# Tuning a nanobody against a Rahnella stress tolerance protein

The surface this nanobody covered was a patch of β-strands carrying methionine, isoleucine, valine and histidine side chains, bordered by a polar loop and the chain's C-terminal tail. It belongs to a NirD/YgiW/YdeI family stress tolerance protein from Rahnella, and the sequence used may represent just one domain. All structures and binding effects here are model predictions, so experiments could tell a different story.

Target sequence: MVKKSALLIMLFPMFALANHSHTREVTVAQAKTLRDDARVMLTGKIISYAGDDDRYWFQDSTGKIRIDVDDDDDDDERRLIGKTVHIIGDVDKDDGRVEIDVDHVVVGN

Starting nanobody: DVQLQASGGGSVQAGGSLRLSCVASQNGFSKYVMGWYRQVPGSQRERVALIAGSFIDYAGSVEGRFTISRDNAKNSIYLQMNNLKPEDSAVYYCRALRPDVYWGQGTQVTVSS

Co-folded model of the target and the binder:
């Protein structure tokens, strides 16, 4: 005699559990202590290229961090070098490296 | 220096609405990072809303109830506050960032149950 087991399928309504992210205004030093994918805003200067692609060194009074700038349709990224900017993006921790994946840049001066 | 003038505070019952305004004195307003902050006595100021170019962000406690907007022609930002709760009672400040920080004078919001 074979008993049939009832399969309970639990469906969680993923669309009803939205977590709102809060962008944290932080320094470079603070950003390096945050979790992967933390949403941040930093203010500082883009000082030079930091390798290949769209990566730059970003500096404030607390240190330097590498940033990966998403392509801005209207801005030439080379024009950002030497500028004070506000950057908004996510902390990216990978293989012991910490950088910011930047999706918004506002030039301050 | 940037001068910021905030207005629109007042007293309202829970569930009510208020609209705050902040007018900036300088040209180039579109390049400022603007925000609304609030403070209760004994606590640090907390950010309520941020607007930076096309980017907008809210504190989790106000999301869905508050709306920040900007009118660059009037050098102004606004905070529409709906479904107000007693916990929203605070002095509200506007802030401009480019790259120096400028604060407006506060406007009191009081929400009674």
């Amino acid at each position: 005699m074979v008993k049939k087991s009832a399969l309970l399928i639990m469906l969680f309504p993923m669309f009803a559990l939205a977590n709102h992210s809060h962008t944290r205004e932080v320094t470079v030093a603070q950003a390096k202590t945050l979790r992967d994918d933390a949403r941040v805003m930093l203010t500082g200067k883009i000082i030079s290229y930091a390798g290949d692609d769209d990566r730059y060194w970003f500096q404030d009074s607390t240190g330097k961090i590498r940033i990966d700038v998403d392509d801005d349709d209207d801005d030439d990224e080379r024009r950002l070098i030497g500028k004070t900017v506000h950057i908004i993006g996510d902390v990216d921790k990978d293989d012991g490296r910490v950088e910011i994946d930047v999706d918004h840049v506002v030039v301050g001066n | 220096d940037v001068q910021l003038q905030a207005s629109g505070g007042g007293s309202v019952q829970a569930g009510g609405s208020l609209r705050l305004s902040c007018v900036a004195s300088q040209n180039g307003f579109s390049k400022y990072v603007m925000g609304w902050y609030r403070q209760v006595p004994g606590s640090q100021r907390e950010r309520v809303a941020l607007i930076a170019g096309s980017f907008i962000d809210y504190a989790g406690s106000v999301e869905g109830r508050f709306t920040i907007s900007r009118d660059n022609a009037k050098n102004s930002i606004y905070l529409q506050m709906n479904n107000l709760k007693p916990e929203d009672s605070a002095v509200y400040y506007c802030r401009a960032l480019r790259p120096d920080v400028y604060w407006g004078q506060g406007t009191q919001v009081t929400v009674s149950s």

Numbering runs sequentially along each chain, without an antibody scheme. Each trial made one mutation in the parent sequence, meaning the best design up to that point.

## Trial 1: F55W

With F55W, predicted binding deteriorated sharply versus the parent sequence. The binder's Phe55, in CDR2, had rested against target residues Thr23, Ile88 and His104. Tryptophan yielded no reliable bound structure, perhaps because its double ring was too bulky for that space.

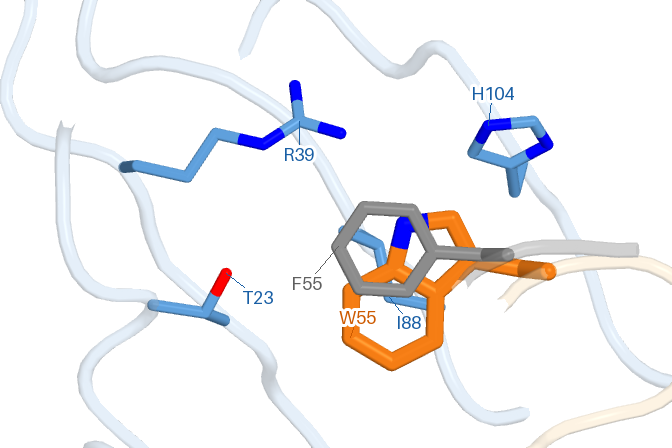
F55W beside target Thr23, Arg39, Ile88 and His104, with the old side chain gray, the new one orange and the target's residues blue. The close-ups each come from a single predicted structure, whose polar contacts are dashed; a bond that most other predictions lack is treated as absent in the text.

## Trial 2: P99L

Following P99L, the nanobody was predicted to bind much more weakly. Pro99 in CDR3 had touched the target's Thr84, and the leucine variant could not be placed with confidence. Proline restricts the backbone, so it may have been shaping the loop too.

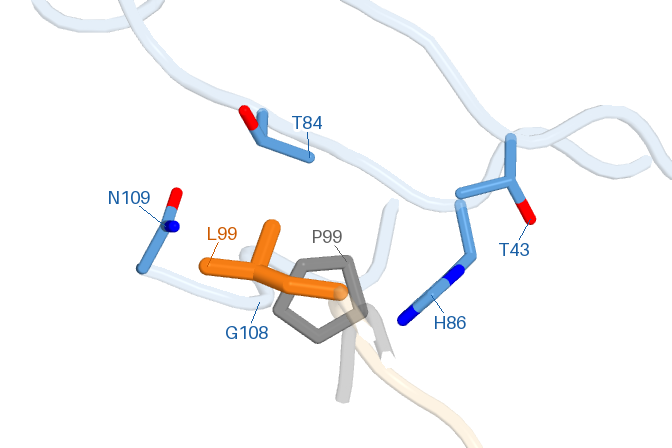
P99L overlaid on the parent's pose, near target Thr84 and His86.

## Trial 3: R98D

R98D appeared to leave predicted affinity higher. Arg98 in CDR3 had contacted the target's Gly108 and hydrogen-bonded to its backbone. Aspartate instead lay against the target's Asn109, bonding to both backbone and side chain. A short hydrogen-bond acceptor seemed to suit this tail, and R98D joined the parent sequence.

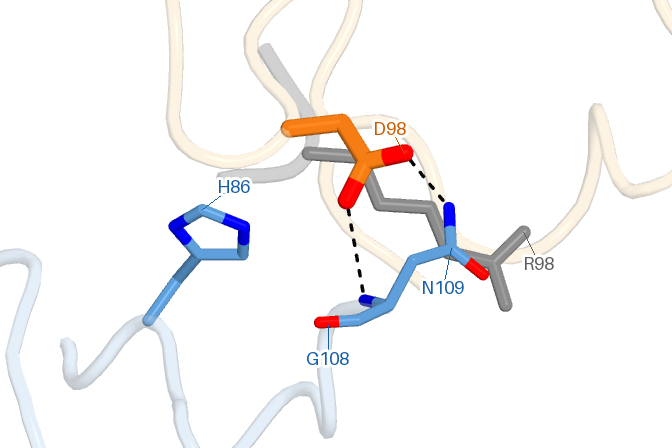
R98D with target His86, Gly108 and Asn109.

## Trial 4: L50G

The expected effect of L50G on affinity was strongly detrimental. Leu50 in CDR2 only grazed the target's Met41 in the parent, yet glycine left no credible complex. So light a contact hardly explains the loss, though leucine may also have supported neighboring binder residues.

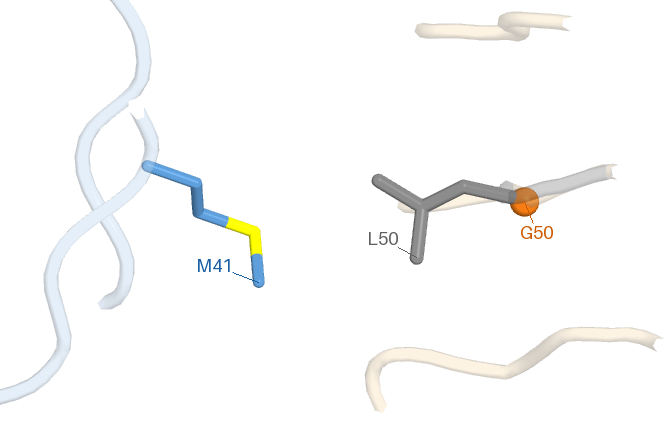
L50G superimposed on the parent's pose, beside target Met41.

## Trial 5: F55T

With F55T, modelled binding fell far below that of the parent sequence. Threonine removed the CDR2 ring that lay across target Thr23, Ile88 and His104, and no dependable pose emerged. It was probably too small to cover that patch, where tryptophan had seemed too large.

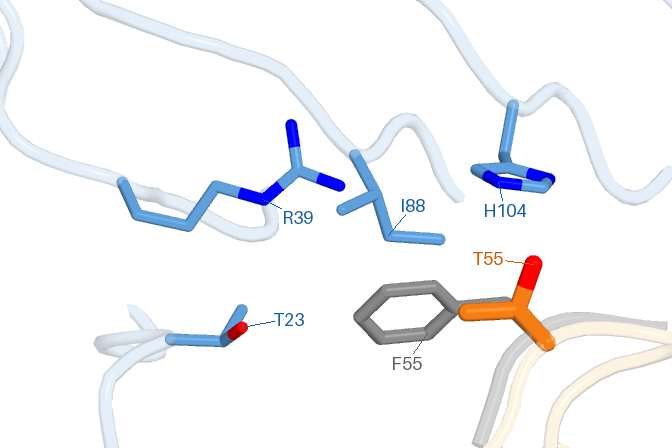
F55T overlaid on the parent's pose, with target Thr23, Arg39, Ile88 and His104.

## Trial 6: V33W

After V33W, the nanobody was expected to hold the target far more weakly. Val33 in CDR1 had nestled against the target's Met41 and His86. The variant had no convincing binding mode, suggesting little room for a large ring against these strands.

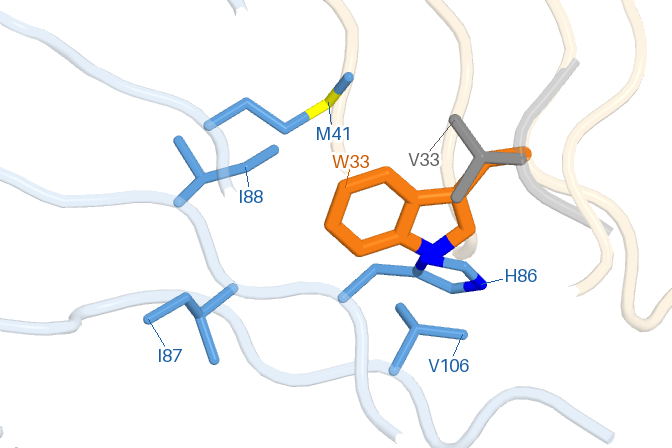
V33W near target Met41, His86, Ile88 and Val106.

## Trial 7: L97Q

L97Q seemed to leave computed affinity much lower. Leu97 in CDR3 had leaned on the target's His86, whereas the glutamine variant found no clear placement. A polar amide was plausibly a poor substitute for a compact, greasy surface against the histidine ring.

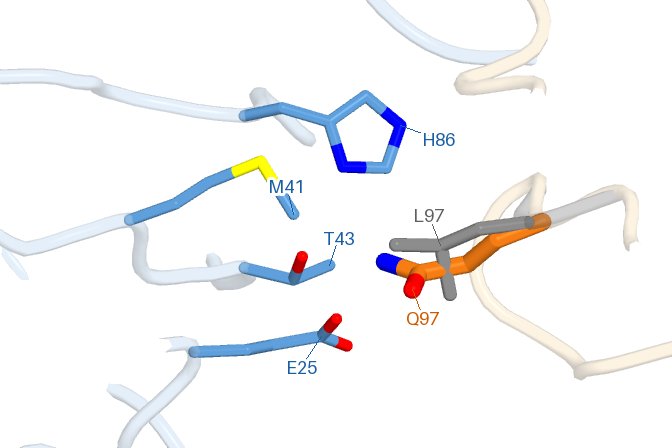
L97Q laid onto the parent's pose, near target Met41 and His86.

## Trial 8: R95L

The predicted effect of R95L was severely harmful. Arg95 in CDR3 had formed a salt bridge with the target's Glu25. Uncharged leucine cannot make that pairing, which may be why the complex could no longer be modelled reliably.

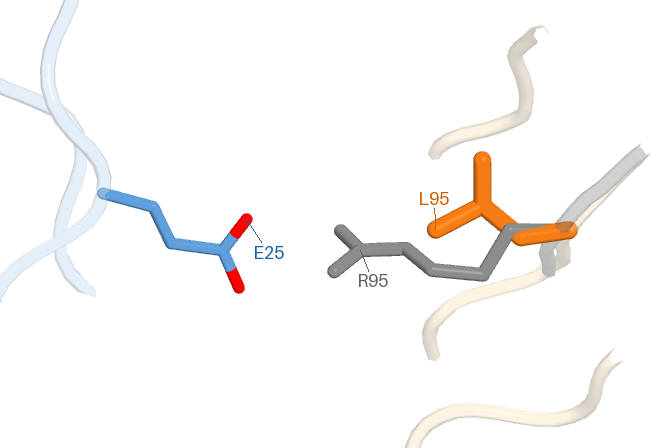
R95L superimposed on the parent's pose, beside target Glu25.

## Trial 9: D98E

With D98E, predicted binding dropped steeply. Glutamate kept the hydrogen bond to the backbone of target Asn109 but lost aspartate's side-chain bond and packing there. The binder's Phe55 also left target Thr23, and its Pro99 left target Thr84. The charge was unchanged, so the extra length probably unsettled the fit.

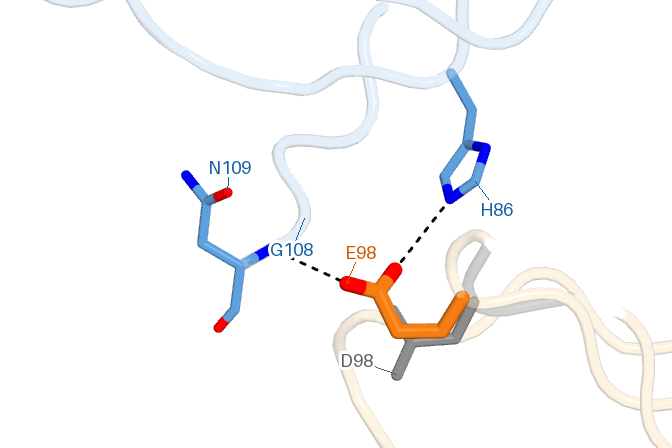
D98E with target His86, Gly108 and Asn109.

## Trial 10: A52Y

Following A52Y, modelled binding was much weaker. Ala52 in CDR2 had just brushed the target's Ile88 and Val106, and tyrosine gave no trustworthy pose. A light contact need not mean spare room, and the ring may simply not have fitted.

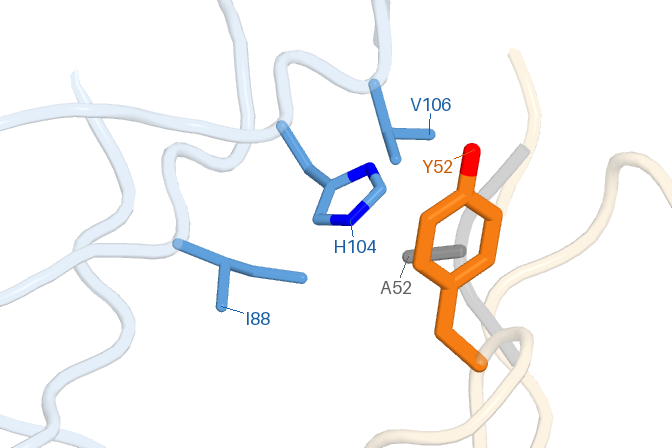
A52Y near target Ile88, His104 and Val106.

## Trial 11: K31R

K31R appeared to leave predicted affinity about where it was. Lys31 in CDR1 had touched the target's Asn109. Arginine kept that contact, reached target Gly108 and hydrogen-bonded to the backbone of target Val107. However, the binder's Asp98 lost its bond to the Asn109 backbone, possibly cancelling the gain. The parent kept lysine.

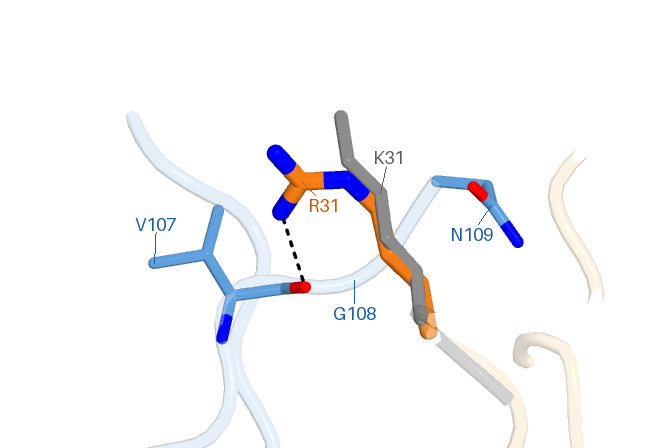
K31R with target Val107, Gly108 and Asn109.

## Trial 12: Y32G

Little effect on affinity was expected from Y32G. Tyr32 in CDR1 had skimmed the target's Asn109, and glycine made an equally faint contact with target Val106. Elsewhere, the binder's Asp57 gained a hydrogen bond to the backbone of target His22. The ring seemed to contribute little, but the mutation was not carried forward.

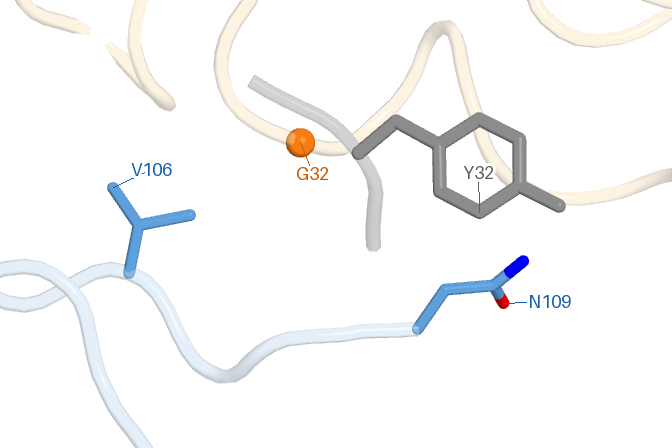
Y32G near target Val106 and Asn109.

## Trial 13: F55Y

With F55Y, predicted binding improved over the parent sequence. Tyrosine preserved phenylalanine's packing on target Thr23, Ile88 and His104, added packing on Arg39, and hydrogen-bonded to Thr23 and Arg39. The binder's Asp98 gave up its bond to the backbone of target Asn109.

Unlike tryptophan or threonine, tyrosine retained the single six-membered ring that apparently fitted here, while its hydroxyl could engage the polar neighbors. F55Y joined R98D in the parent sequence.

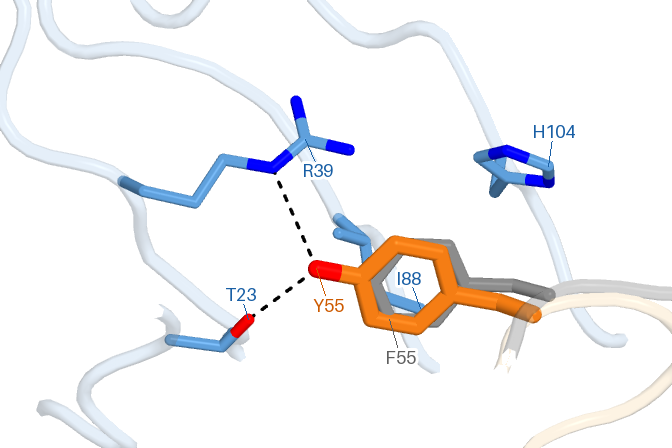
F55Y with target Thr23, Arg39, Ile88 and His104.

## Trial 14: R95K

After R95K, the nanobody was predicted to bind far less tightly. Lysine still formed the salt bridge from CDR3 to the target's Glu25, so the contacts did not explain the drop. Taken with R95L, this suggested that arginine's reach or its flat guanidinium group mattered beyond charge alone.

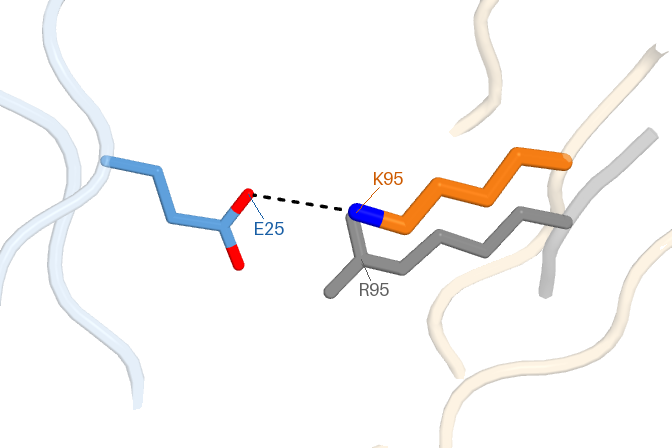
R95K beside target Glu25.

## Trial 15: D98Q

D98Q seemed to leave modelled affinity lower. Glutamine traded aspartate's hydrogen bond and packing at target Asn109 for contact with Gly108 and a bond to its backbone, much like the original arginine. The binder's Lys31 also lost touch with Asn109. Again, a longer side chain appeared to fit the tail less well.

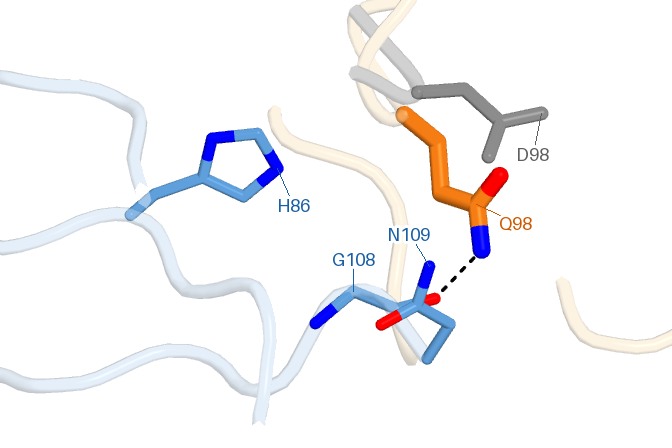
D98Q with target His86, Gly108 and Asn109.

## Trial 16: D57S

The computed effect of D57S on affinity was very unfavorable. Asp57 in CDR2 had packed against target His22, hydrogen-bonding to the Ser21 and Thr23 side chains and the His22 and Thr23 backbone. Serine produced no well-defined complex, probably because a short hydroxyl could not sustain the carboxylate's network.

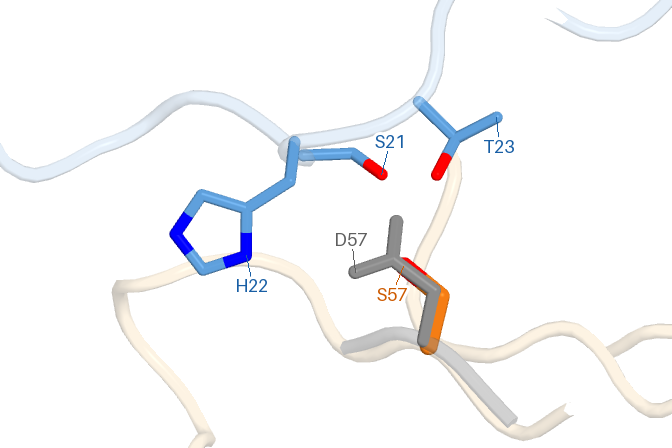
D57S overlaid on the parent's pose, with target Ser21, His22 and Thr23.

## Trial 17: D98Y

With D98Y, predicted binding worsened greatly. Tyrosine lay against target Thr84 and Gly108, abandoning aspartate's hold on Asn109. The binder's Lys31 also left Asn109, while its backbone gained a hydrogen bond to target His86. The new contacts apparently could not replace the close polar fit at the tail.

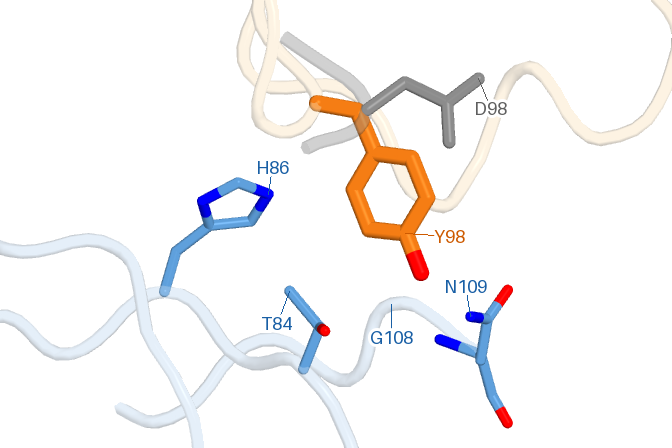
D98Y with target Thr84, His86, Gly108 and Asn109.

## Trial 18: L97W

Following L97W, the nanobody was expected to bind much more weakly. Tryptophan replaced the CDR3 leucine resting on the target's His86, and no secure pose was found. Together with L97Q, this suggested that the position needed both nonpolar character and moderate size.

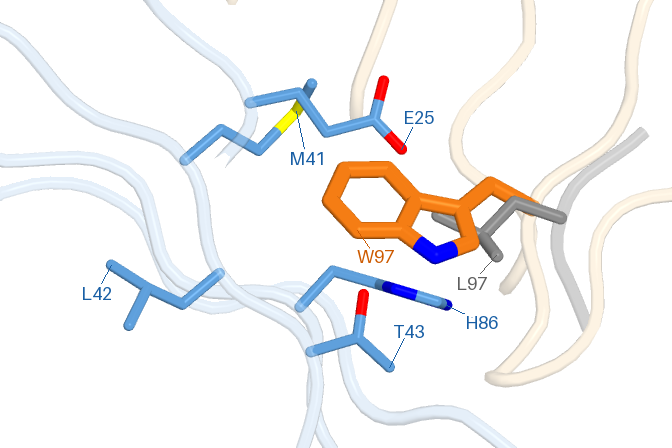
L97W near target Met41, Thr43 and His86.

## The resulting design

The best design overall carried F55Y/R98D. Its predicted binding was far better than that of the starting nanobody, although confidence in the modelled interface was only moderate.

Final sequence: DVQLQASGGGSVQAGGSLRLSCVASQNGFSKYVMGWYRQVPGSQRERVALIAGSYIDYAGSVEGRFTISRDNAKNSIYLQMNNLKPEDSAVYYCRALDPDVYWGQGTQVTVSS

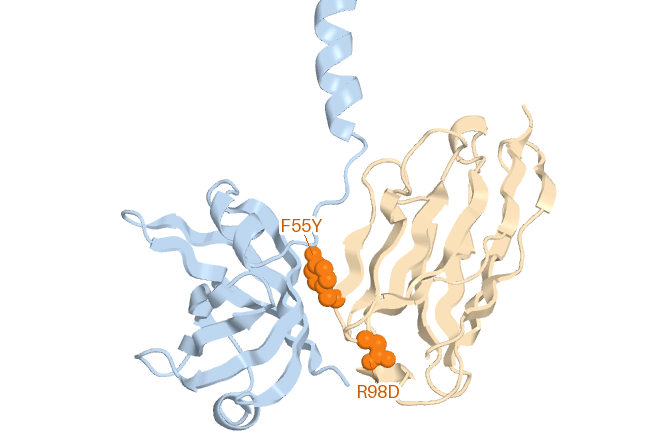
The final complex, with the target pale blue, the binder pale orange and the F55Y and R98D side chains as orange spheres.

## What this target wants from a binder

On the strands, the predictions favored modest nonpolar side chains: the binder's Val33, Leu50 and Leu97 over the target's Met41 and His86, and a small Ala52 near target Ile88 and Val106. Binder position 55 did best as tyrosine, combining ring packing on target Ile88 and His104 with hydrogen bonds to Thr23 and Arg39.

Around that patch, they favored precisely sized polar groups. The binder's Asp57 gripped the target loop from Ser21 to Thr23, its Arg95 paired with Glu25, and its Asp98 met Asn109. Framework Arg47 also engaged that loop and Glu25, though it was never varied. Pro99 in CDR3 looked worth keeping, while CDR1 positions 31 and 32 tolerated the mutations tried.

The predictions argued against large rings at binder positions 33, 52 and 97, tryptophan at 55, and trimming positions 50, 55 or 57. They also disfavored swaps that merely preserved charge at 95 and 98, where the length and shape of the side chain appeared to matter as well.